# Substitutions in a minibinder against the AP complex sigma subunit

The target is the sigma subunit of an amniote AP complex, one of the adaptors that sort cargo into transport vesicles.

Target sequence: AIHFILLFSRQGKLRLQKWYTTLPDKERKKITREIIQTVLSRGHRTSSFIDWKELKLVYKRYASLYFCCAIENQDNELLTLEIVHRYVELLDKYFGNVCELDIIFNFEKAYFILDEFIIGGEIQETSKKTAVKAIEDSDMLQETMEEYMNKPTF

The starting design is a helical minibinder of 64 residues.

Starting sequence: QSEAERITDDLIDITRDELDALQEMDETGDDEANGMTAAQRRRLKRKLRRYLRILLRRRKRLQQ

In silico complex, binder last:
Amino acid sequence: AIHFILLFSRQGKLRLQKWYTTLPDKERKKITREIIQTVLSRGHRTSSFIDWKELKLVYKRYASLYFCCAIENQDNELLTLEIVHRYVELLDKYFGNVCELDIIFNFEKAYFILDEFIIGGEIQETSKKTAVKAIEDSDMLQETMEEYMNKPTF
Amino acid sequence: QSEAERITDDLIDITRDELDALQEMDETGDDEANGMTAAQRRRLKRKLRRYLRILLRRRKRLQQ
Repeated sequence: AIHFILLFSRQGKLRLQKWYTTLPDKERKKITREIIQTVLSRGHRTSSFIDWKELKLVYKRYASLYFCCAIENQDNELLTLEIVHRYVELLDKYFGNVCELDIIFNFEKAYFILDEFIIGGEIQETSKKTAVKAIEDSDMLQETMEEYMNKPTF
Repeated sequence: QSEAERITDDLIDITRDELDALQEMDETGDDEANGMTAAQRRRLKRKLRRYLRILLRRRKRLQQ
């Protein structure tokens, strides 16, 4: 089963985190720092698979974004890579060439898409259609940016 | 510097870094390893330049 999914920038900024295992916040932050450091230290032509402690990491780079999924050693890493590819593909369809600012401006929708795609560490095929419909209804790159910039918290 | 100005500057920096990342991919020929085609990179660059224009205009309005 999937333990967690992290989305971070090549500058090391965490943009999205989803945990399917129960851990204290302090431990989650420690793991996040270690994962980001490990993935970002790799050369650009290395394998998408990393053995990390008792887990396997499966990651994909898309421009300045990194998508990293942690699974158990008995889990199928090639299937996991396909899962990561499908999430990136869905985000790309939703945002029209997804970039870091899309995630920053629309973090709630990025989480919504992920939750509809994966529930409890399991892929949900019906959720792609709902997410695509929400994308087609959205009209506002500039409205979304204005909304983000004018709110005091986020 | 106001909070809105600081946020806008941060977003500008992020946008420029993404454009730099795409330029690095062009120069290294790393598109197959990362799954991005030249067409995808070109479209994303265009989108990022649009974001940058919006952000720079906002910064100018905030600075007086």

The site on the target includes a loop running from G96 to C99 and the helix that follows, which carries E100, L101, D102, I104 and F105. Alongside lie strand residues K60 to Y62 and the loops bearing A63, S64, R10 and Q11. The binder meets this surface mainly with its first and third helices.

All structures and binding effects here are computed rather than measured, and they may be mistaken. Each variant is compared with the working design, the best one up to that point.

## D17N, A39E and Y51R

Together, D17->N, A39->E and Y51->R raise predicted affinity sharply. In the first helix, N17 replaces a salt bridge to target R10 with hydrogen bonds and still touches target Q11. In the third, position 39 has no lasting contact either way. Binder Y51 lay against target C99, L101 and M145 and hydrogen-bonded to D102; arginine keeps M145 and forms a salt bridge with D102. A positive charge plausibly suits that acidic neighbour, but no single substitution can take the credit. All three enter the working design.

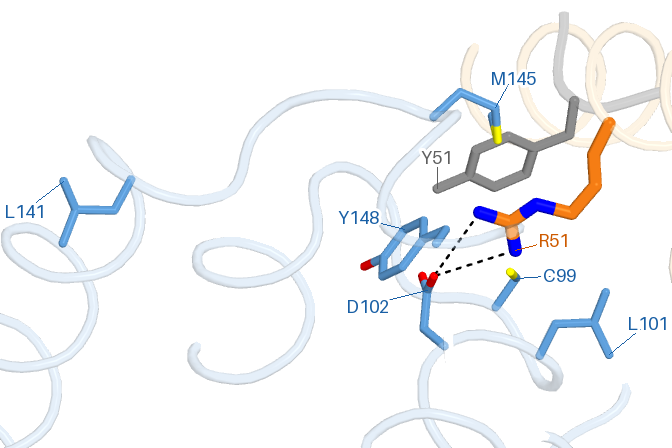
Y51->R near target C99, L101, D102 and M145, with the old side chain gray, the new one orange and target residues blue. Each close-up shows one of several predicted models, with close polar atoms joined by dashes; some don't hold up in repeat predictions, and the text doesn't count them.

## L11A

The predicted effect of L11->A is positive. In the binder's first helix, leucine rested on target F105, whereas alanine sits against L101. Binder I7 now takes over F105, and binder L44 reaches target C99. The smaller side chain may let the helices settle more comfortably. A11 is carried forward.

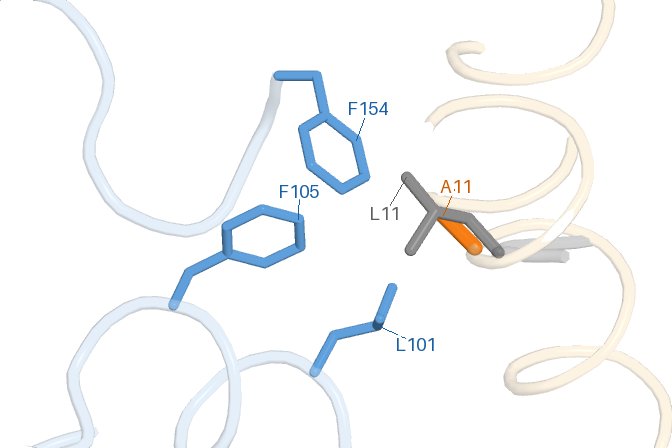
L11->A beside target L101, F105 and F154.

## R61K

With R61->K, late in the binder's third helix, predicted affinity is essentially unchanged. The arginine had no persistent partner, and lysine only grazes target T153. Binder I7 loses target F105 at no evident cost. Swapping like charges at the edge of the interface seems to matter little, and the working design keeps R61.

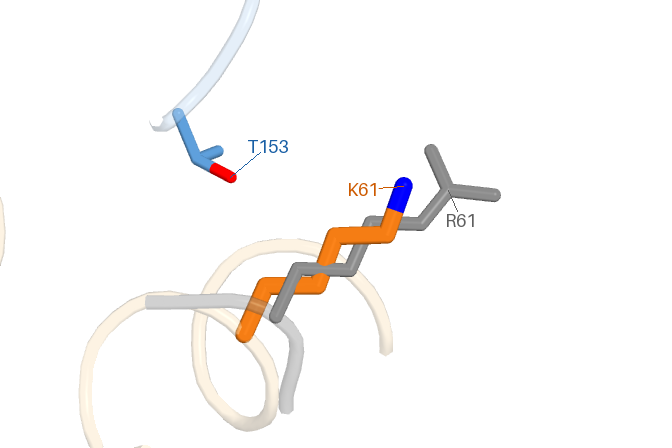
Binder R61->K near target T153.

## N17Y

The N17->Y variant scores about level with the working design. Tyrosine still touches target Q11 but gives up the hydrogen bond to target R10, and binder A21 also parts from R10. That bond therefore looks dispensable, or the ring compensates for it. N17 stays.

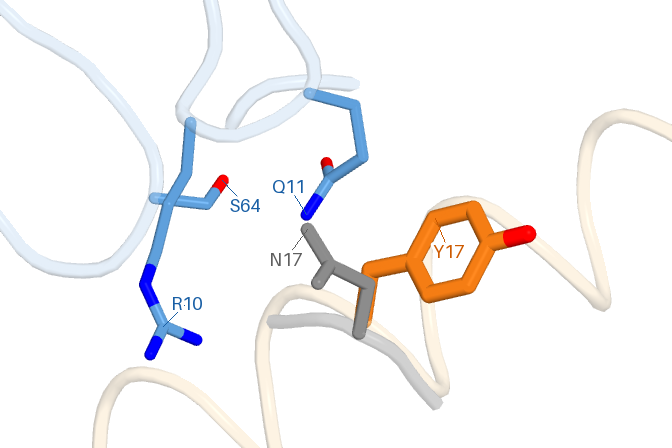
N17->Y beside target R10, Q11 and S64.

## E18N, A21D and N34T

Predicted affinity falls steeply with E18->N, A21->D and N34->T, and no reliable binding arrangement emerges. In the working design, binder E18 lies against target S64, C99 and E100 and hydrogen-bonds to the E100 backbone. Binder A21 nestles among target R10, A63 and S64, while N34, in the second helix, only brushes S48 and K60. The two first-helix changes disturb closer contacts and are the likelier causes, though neither is isolated. None is kept.

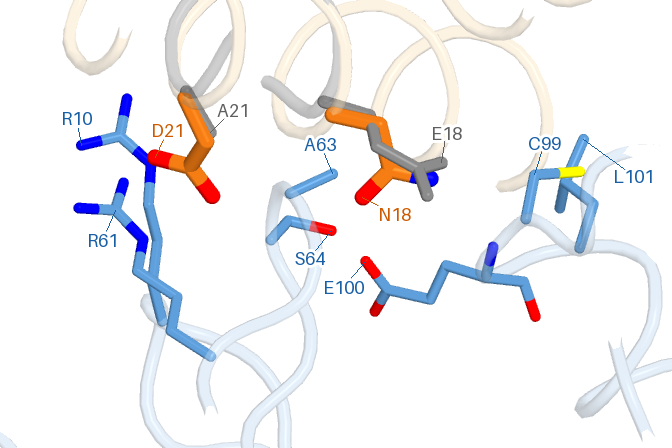
E18->N and A21->D laid onto the earlier pose, near target R10, A63, S64, C99 and E100.

## R51K

R51->K scores above the working design. Binder R51 formed a salt bridge with target D102; lysine instead rests against C99. Elsewhere, binder I7 gains target F154, and binder D30 pairs with target R45. The bridge from position 51 is apparently not essential, and the slimmer lysine may allow a better overall fit. K51 joins the working design.

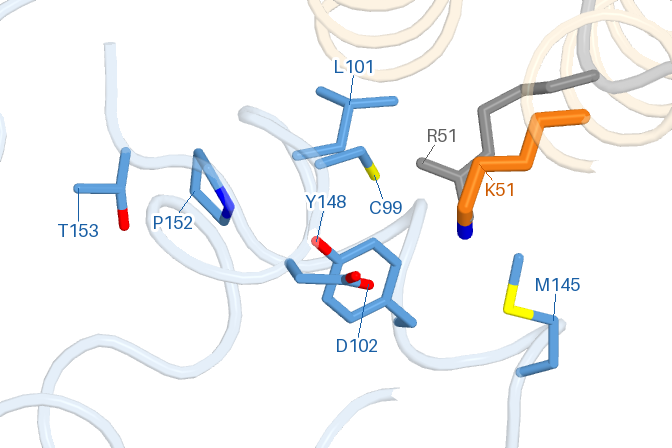
R51->K among target C99, L101, D102 and M145.

## A21R

A21->R has a strongly negative predicted effect. Alanine fitted against target R10, A63 and S64. Arginine keeps only R10 and brings its positive charge close to both R10 and R61 of the target. Binder N17 loses target R10 and Q11, and binder I7 loses F154, although binder K51 gains a bridge to D102. Crowding and repulsion probably both contribute, and A21 is retained.

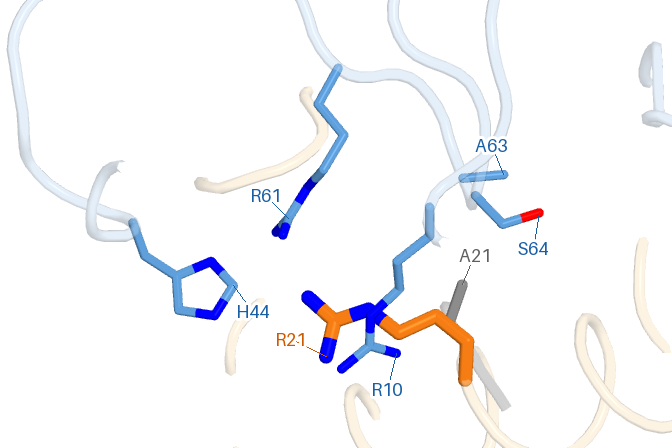
A21->R near target R10, R61, A63 and S64.

## E18Q

E18->Q scores far below the working design, and the binder cannot be placed with any certainty. Glutamine might seem attractive, since it removes a negative charge near target E100 while preserving shape. However, binder E18 also hydrogen-bonds to that residue's backbone while lying against A63, S64 and C99. A carboxylate accepts hydrogen bonds from backbone NH groups particularly well, which may outweigh the repulsion. E18 remains.

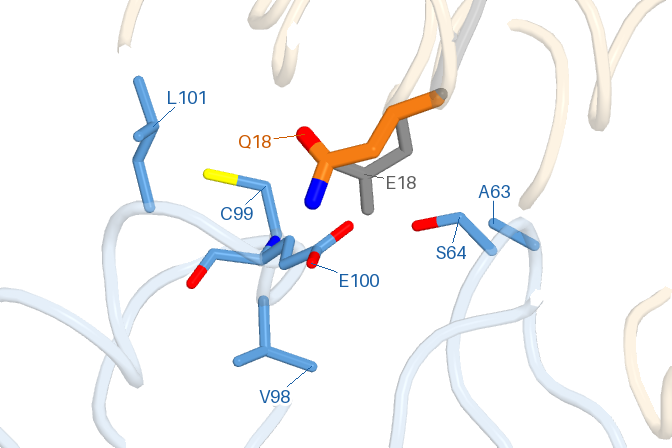
E18->Q laid onto the earlier pose, beside target A63, S64, C99 and E100.

## L44H

Predicted affinity drops heavily with L44->H in the binder's third helix. Histidine keeps leucine's contacts with target N97 and C99, adds Y62 and hydrogen-bonds to the V98 backbone, while binder I7 loses target F154. These contacts do not readily explain the drop, though partly burying a polar ring may be costly. The substitution is discarded.

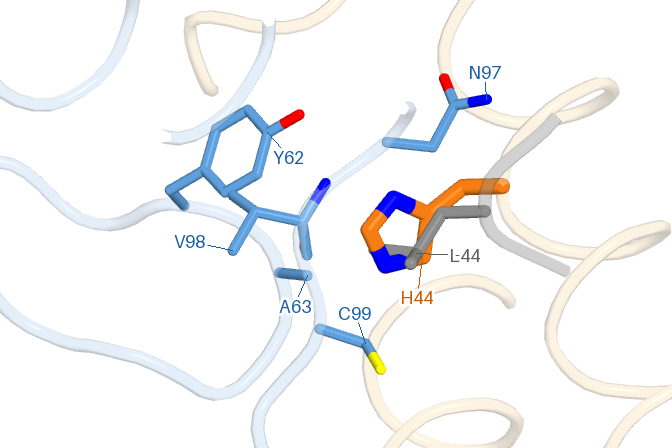
L44->H beside target Y62, N97, V98 and C99.

## L44T

For L44->T, the predicted effect is negative. The short threonine loses target C99 and only skims N97 and V98. New contacts from binder M25, E32 and K51, to target A63, K60 and D102 respectively, do not make up the difference. Taken with histidine, this suggests a preference for leucine's nonpolar bulk, and L44 stays.

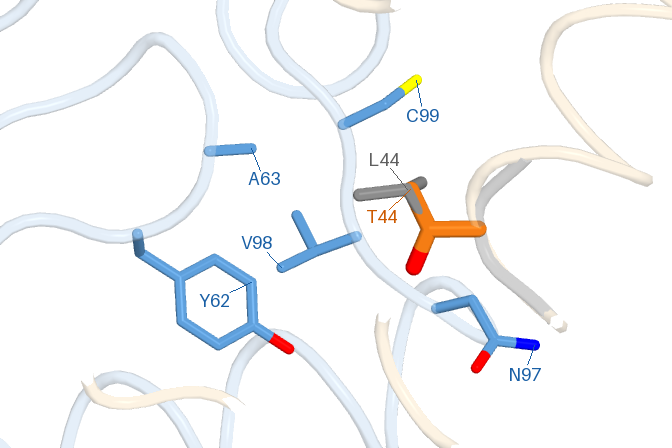
L44->T beside target N97, V98 and C99.

## D10L, R43K and L55N

The combination of D10->L, R43->K and L55->N scores far below the working design. Binder D10 touched target F154, R43 lay on N97, and L55 grazed L101; none of the replacements holds a lasting contact. The binder shifts on the target, and its I7, N17 and D30 lose contacts with F154, R10 and R45 respectively. The cause cannot be assigned to one substitution, and all are dropped.

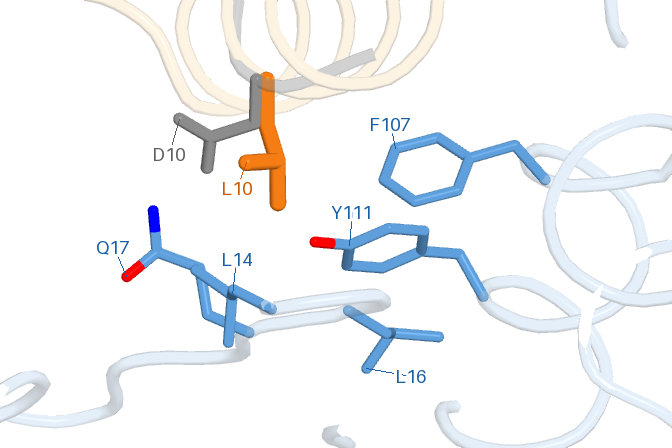
D10->L with the old binder laid onto the new pose, near target L14, L16, Q17, F107 and Y111.

## T15S, N34Q and L55T

With T15->S, N34->Q and L55->T, predicted affinity falls. Binder S15 brushes target L101 as threonine did, while T55 loses leucine's faint contact with it. Binder Q34 keeps the backbone hydrogen bond to target K60 and adds one to the backbone of target R61, but binder N17 loses its bond to R10. These modest changes offer no clear explanation, although serine and threonine generally support a helix less well than leucine. The working design is unchanged.

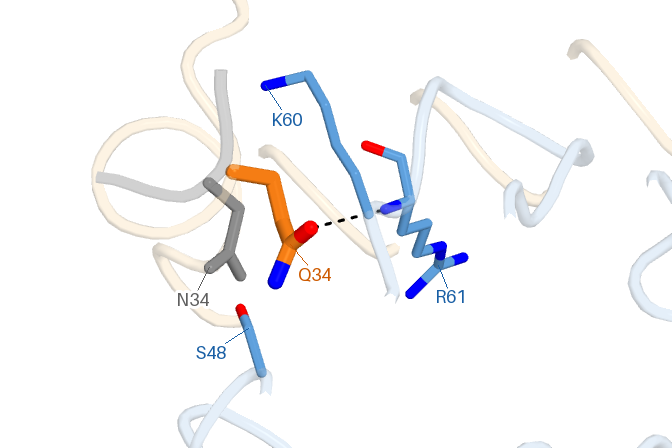
N34->Q near target S48, K60 and R61.

## I14V, E18D and L22F

I14->V, E18->D and L22->F, all in the binder's first helix, have a strongly negative predicted effect. Valine keeps target E100, L101 and I104 but no longer reaches F154. Aspartate hydrogen-bonds to target S64, yet loses A63, C99 and the E100 backbone bond while its charge stays near E100. Phenylalanine touches target A63 as leucine did. The shortening at position 18 is a plausible cause, though it is not isolated here. None is carried forward.

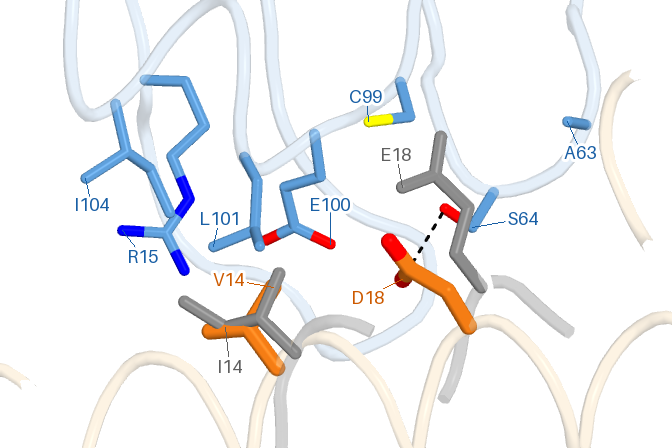
E18->D and I14->V near target S64, C99, E100, L101 and I104.

## L48F

L48->F sends predicted affinity far down and leaves no dependable model of the complex. Binder L48 presses on target C99 from the third helix. Phenylalanine is also nonpolar, so the likely difficulty is fitting its larger, rigid ring into that space. L48 is kept.

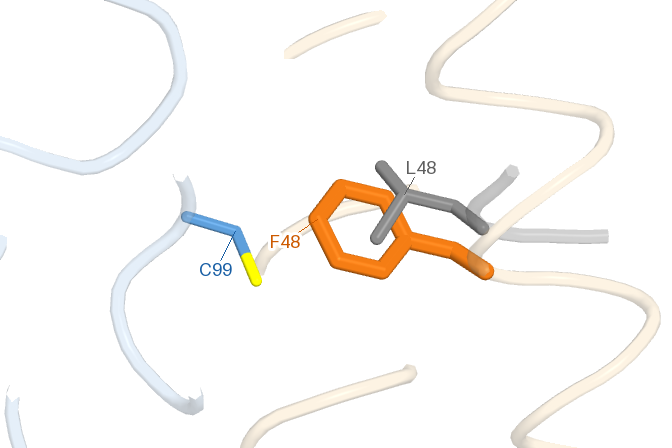
L48->F beside target C99.

## I14L, A21V and M25F

The variant with I14->L, A21->V and M25->F scores far below the working design, and its position on the target is unresolved. Binder I14 had fitted against target E100, L101, I104 and F154, A21 against R10, A63 and S64, and M25 loosely against R61 and A63. Altered branching at 14 or added bulk at 21 or 25 could each disrupt the fit. All three are set aside.

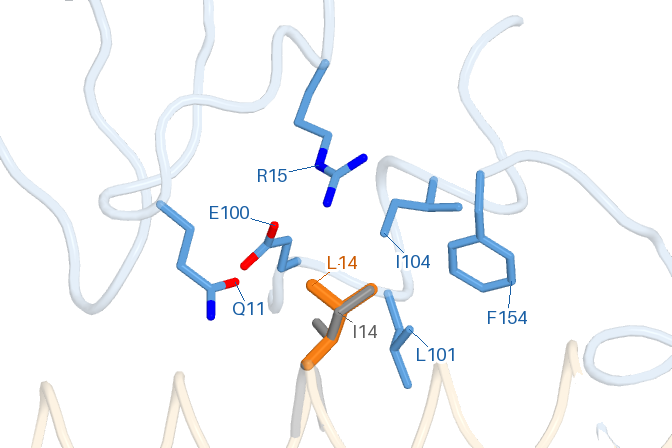
I14->L laid onto the earlier pose, among target E100, L101, I104 and F154.

## N17D

N17->D leaves predicted affinity about where it was. Aspartate restores the salt bridge with target R10 and hydrogen-bonds to Q11, while binder D30 loses its bridge to target R45. This hints that position 17 contributed little to the first variant's gain, although the surrounding sequence has since changed. N17 is retained.

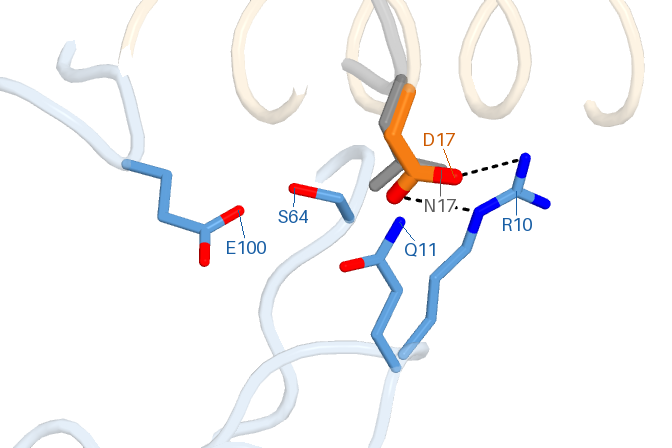
N17->D beside target R10, Q11 and S64.

## What the target wants from a binder

The best design carries L11->A, D17->N, A39->E and Y51->K. It scores far above the starting design, and its interface is modelled with confidence.

Final sequence: QSEAERITDDAIDITRNELDALQEMDETGDDEANGMTAEQRRRLKRKLRRKLRILLRRRKRLQQ

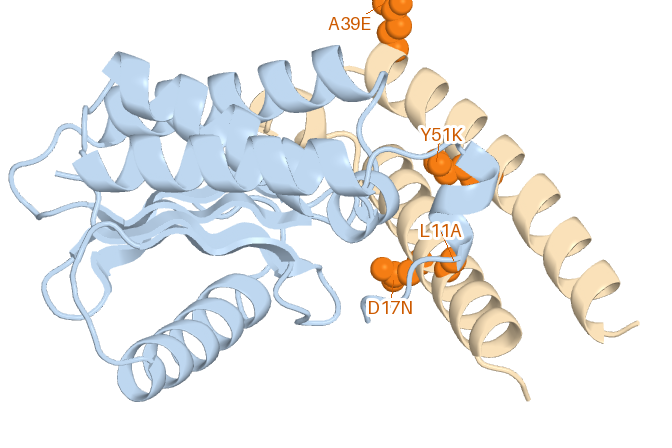
The final complex, with the target pale blue, the binder pale orange and side chains that differ from the start as orange spheres.

The predictions favor a close fit around target C99 to L101. Binder position 18 needs glutamate to reach the E100 backbone, and every variant replacing it fares much worse. Leucines at 44 and 48 suit the surface around C99. Isoleucine at 14 covers target L101 and I104, although its replacements were tested only in combination. Alanine is favored over leucine at 11 and over arginine at 21.

Around this core, binder K47 bonds to the target backbone from F95 to N97 and pairs with D102, while binder E24 pairs with target R10 and R61; neither was varied. Lysine is preferred to arginine at binder position 51. Position 17 tolerates asparagine, aspartate or tyrosine, and 61 takes arginine or lysine.

The predictions argue against neutralizing or shortening binder E18, putting a large positive side chain at 21, introducing polar residues at 44, or placing an aromatic ring at 48. At this site, an added hydrogen bond or salt bridge seems to count for less than keeping the central side chains well fitted.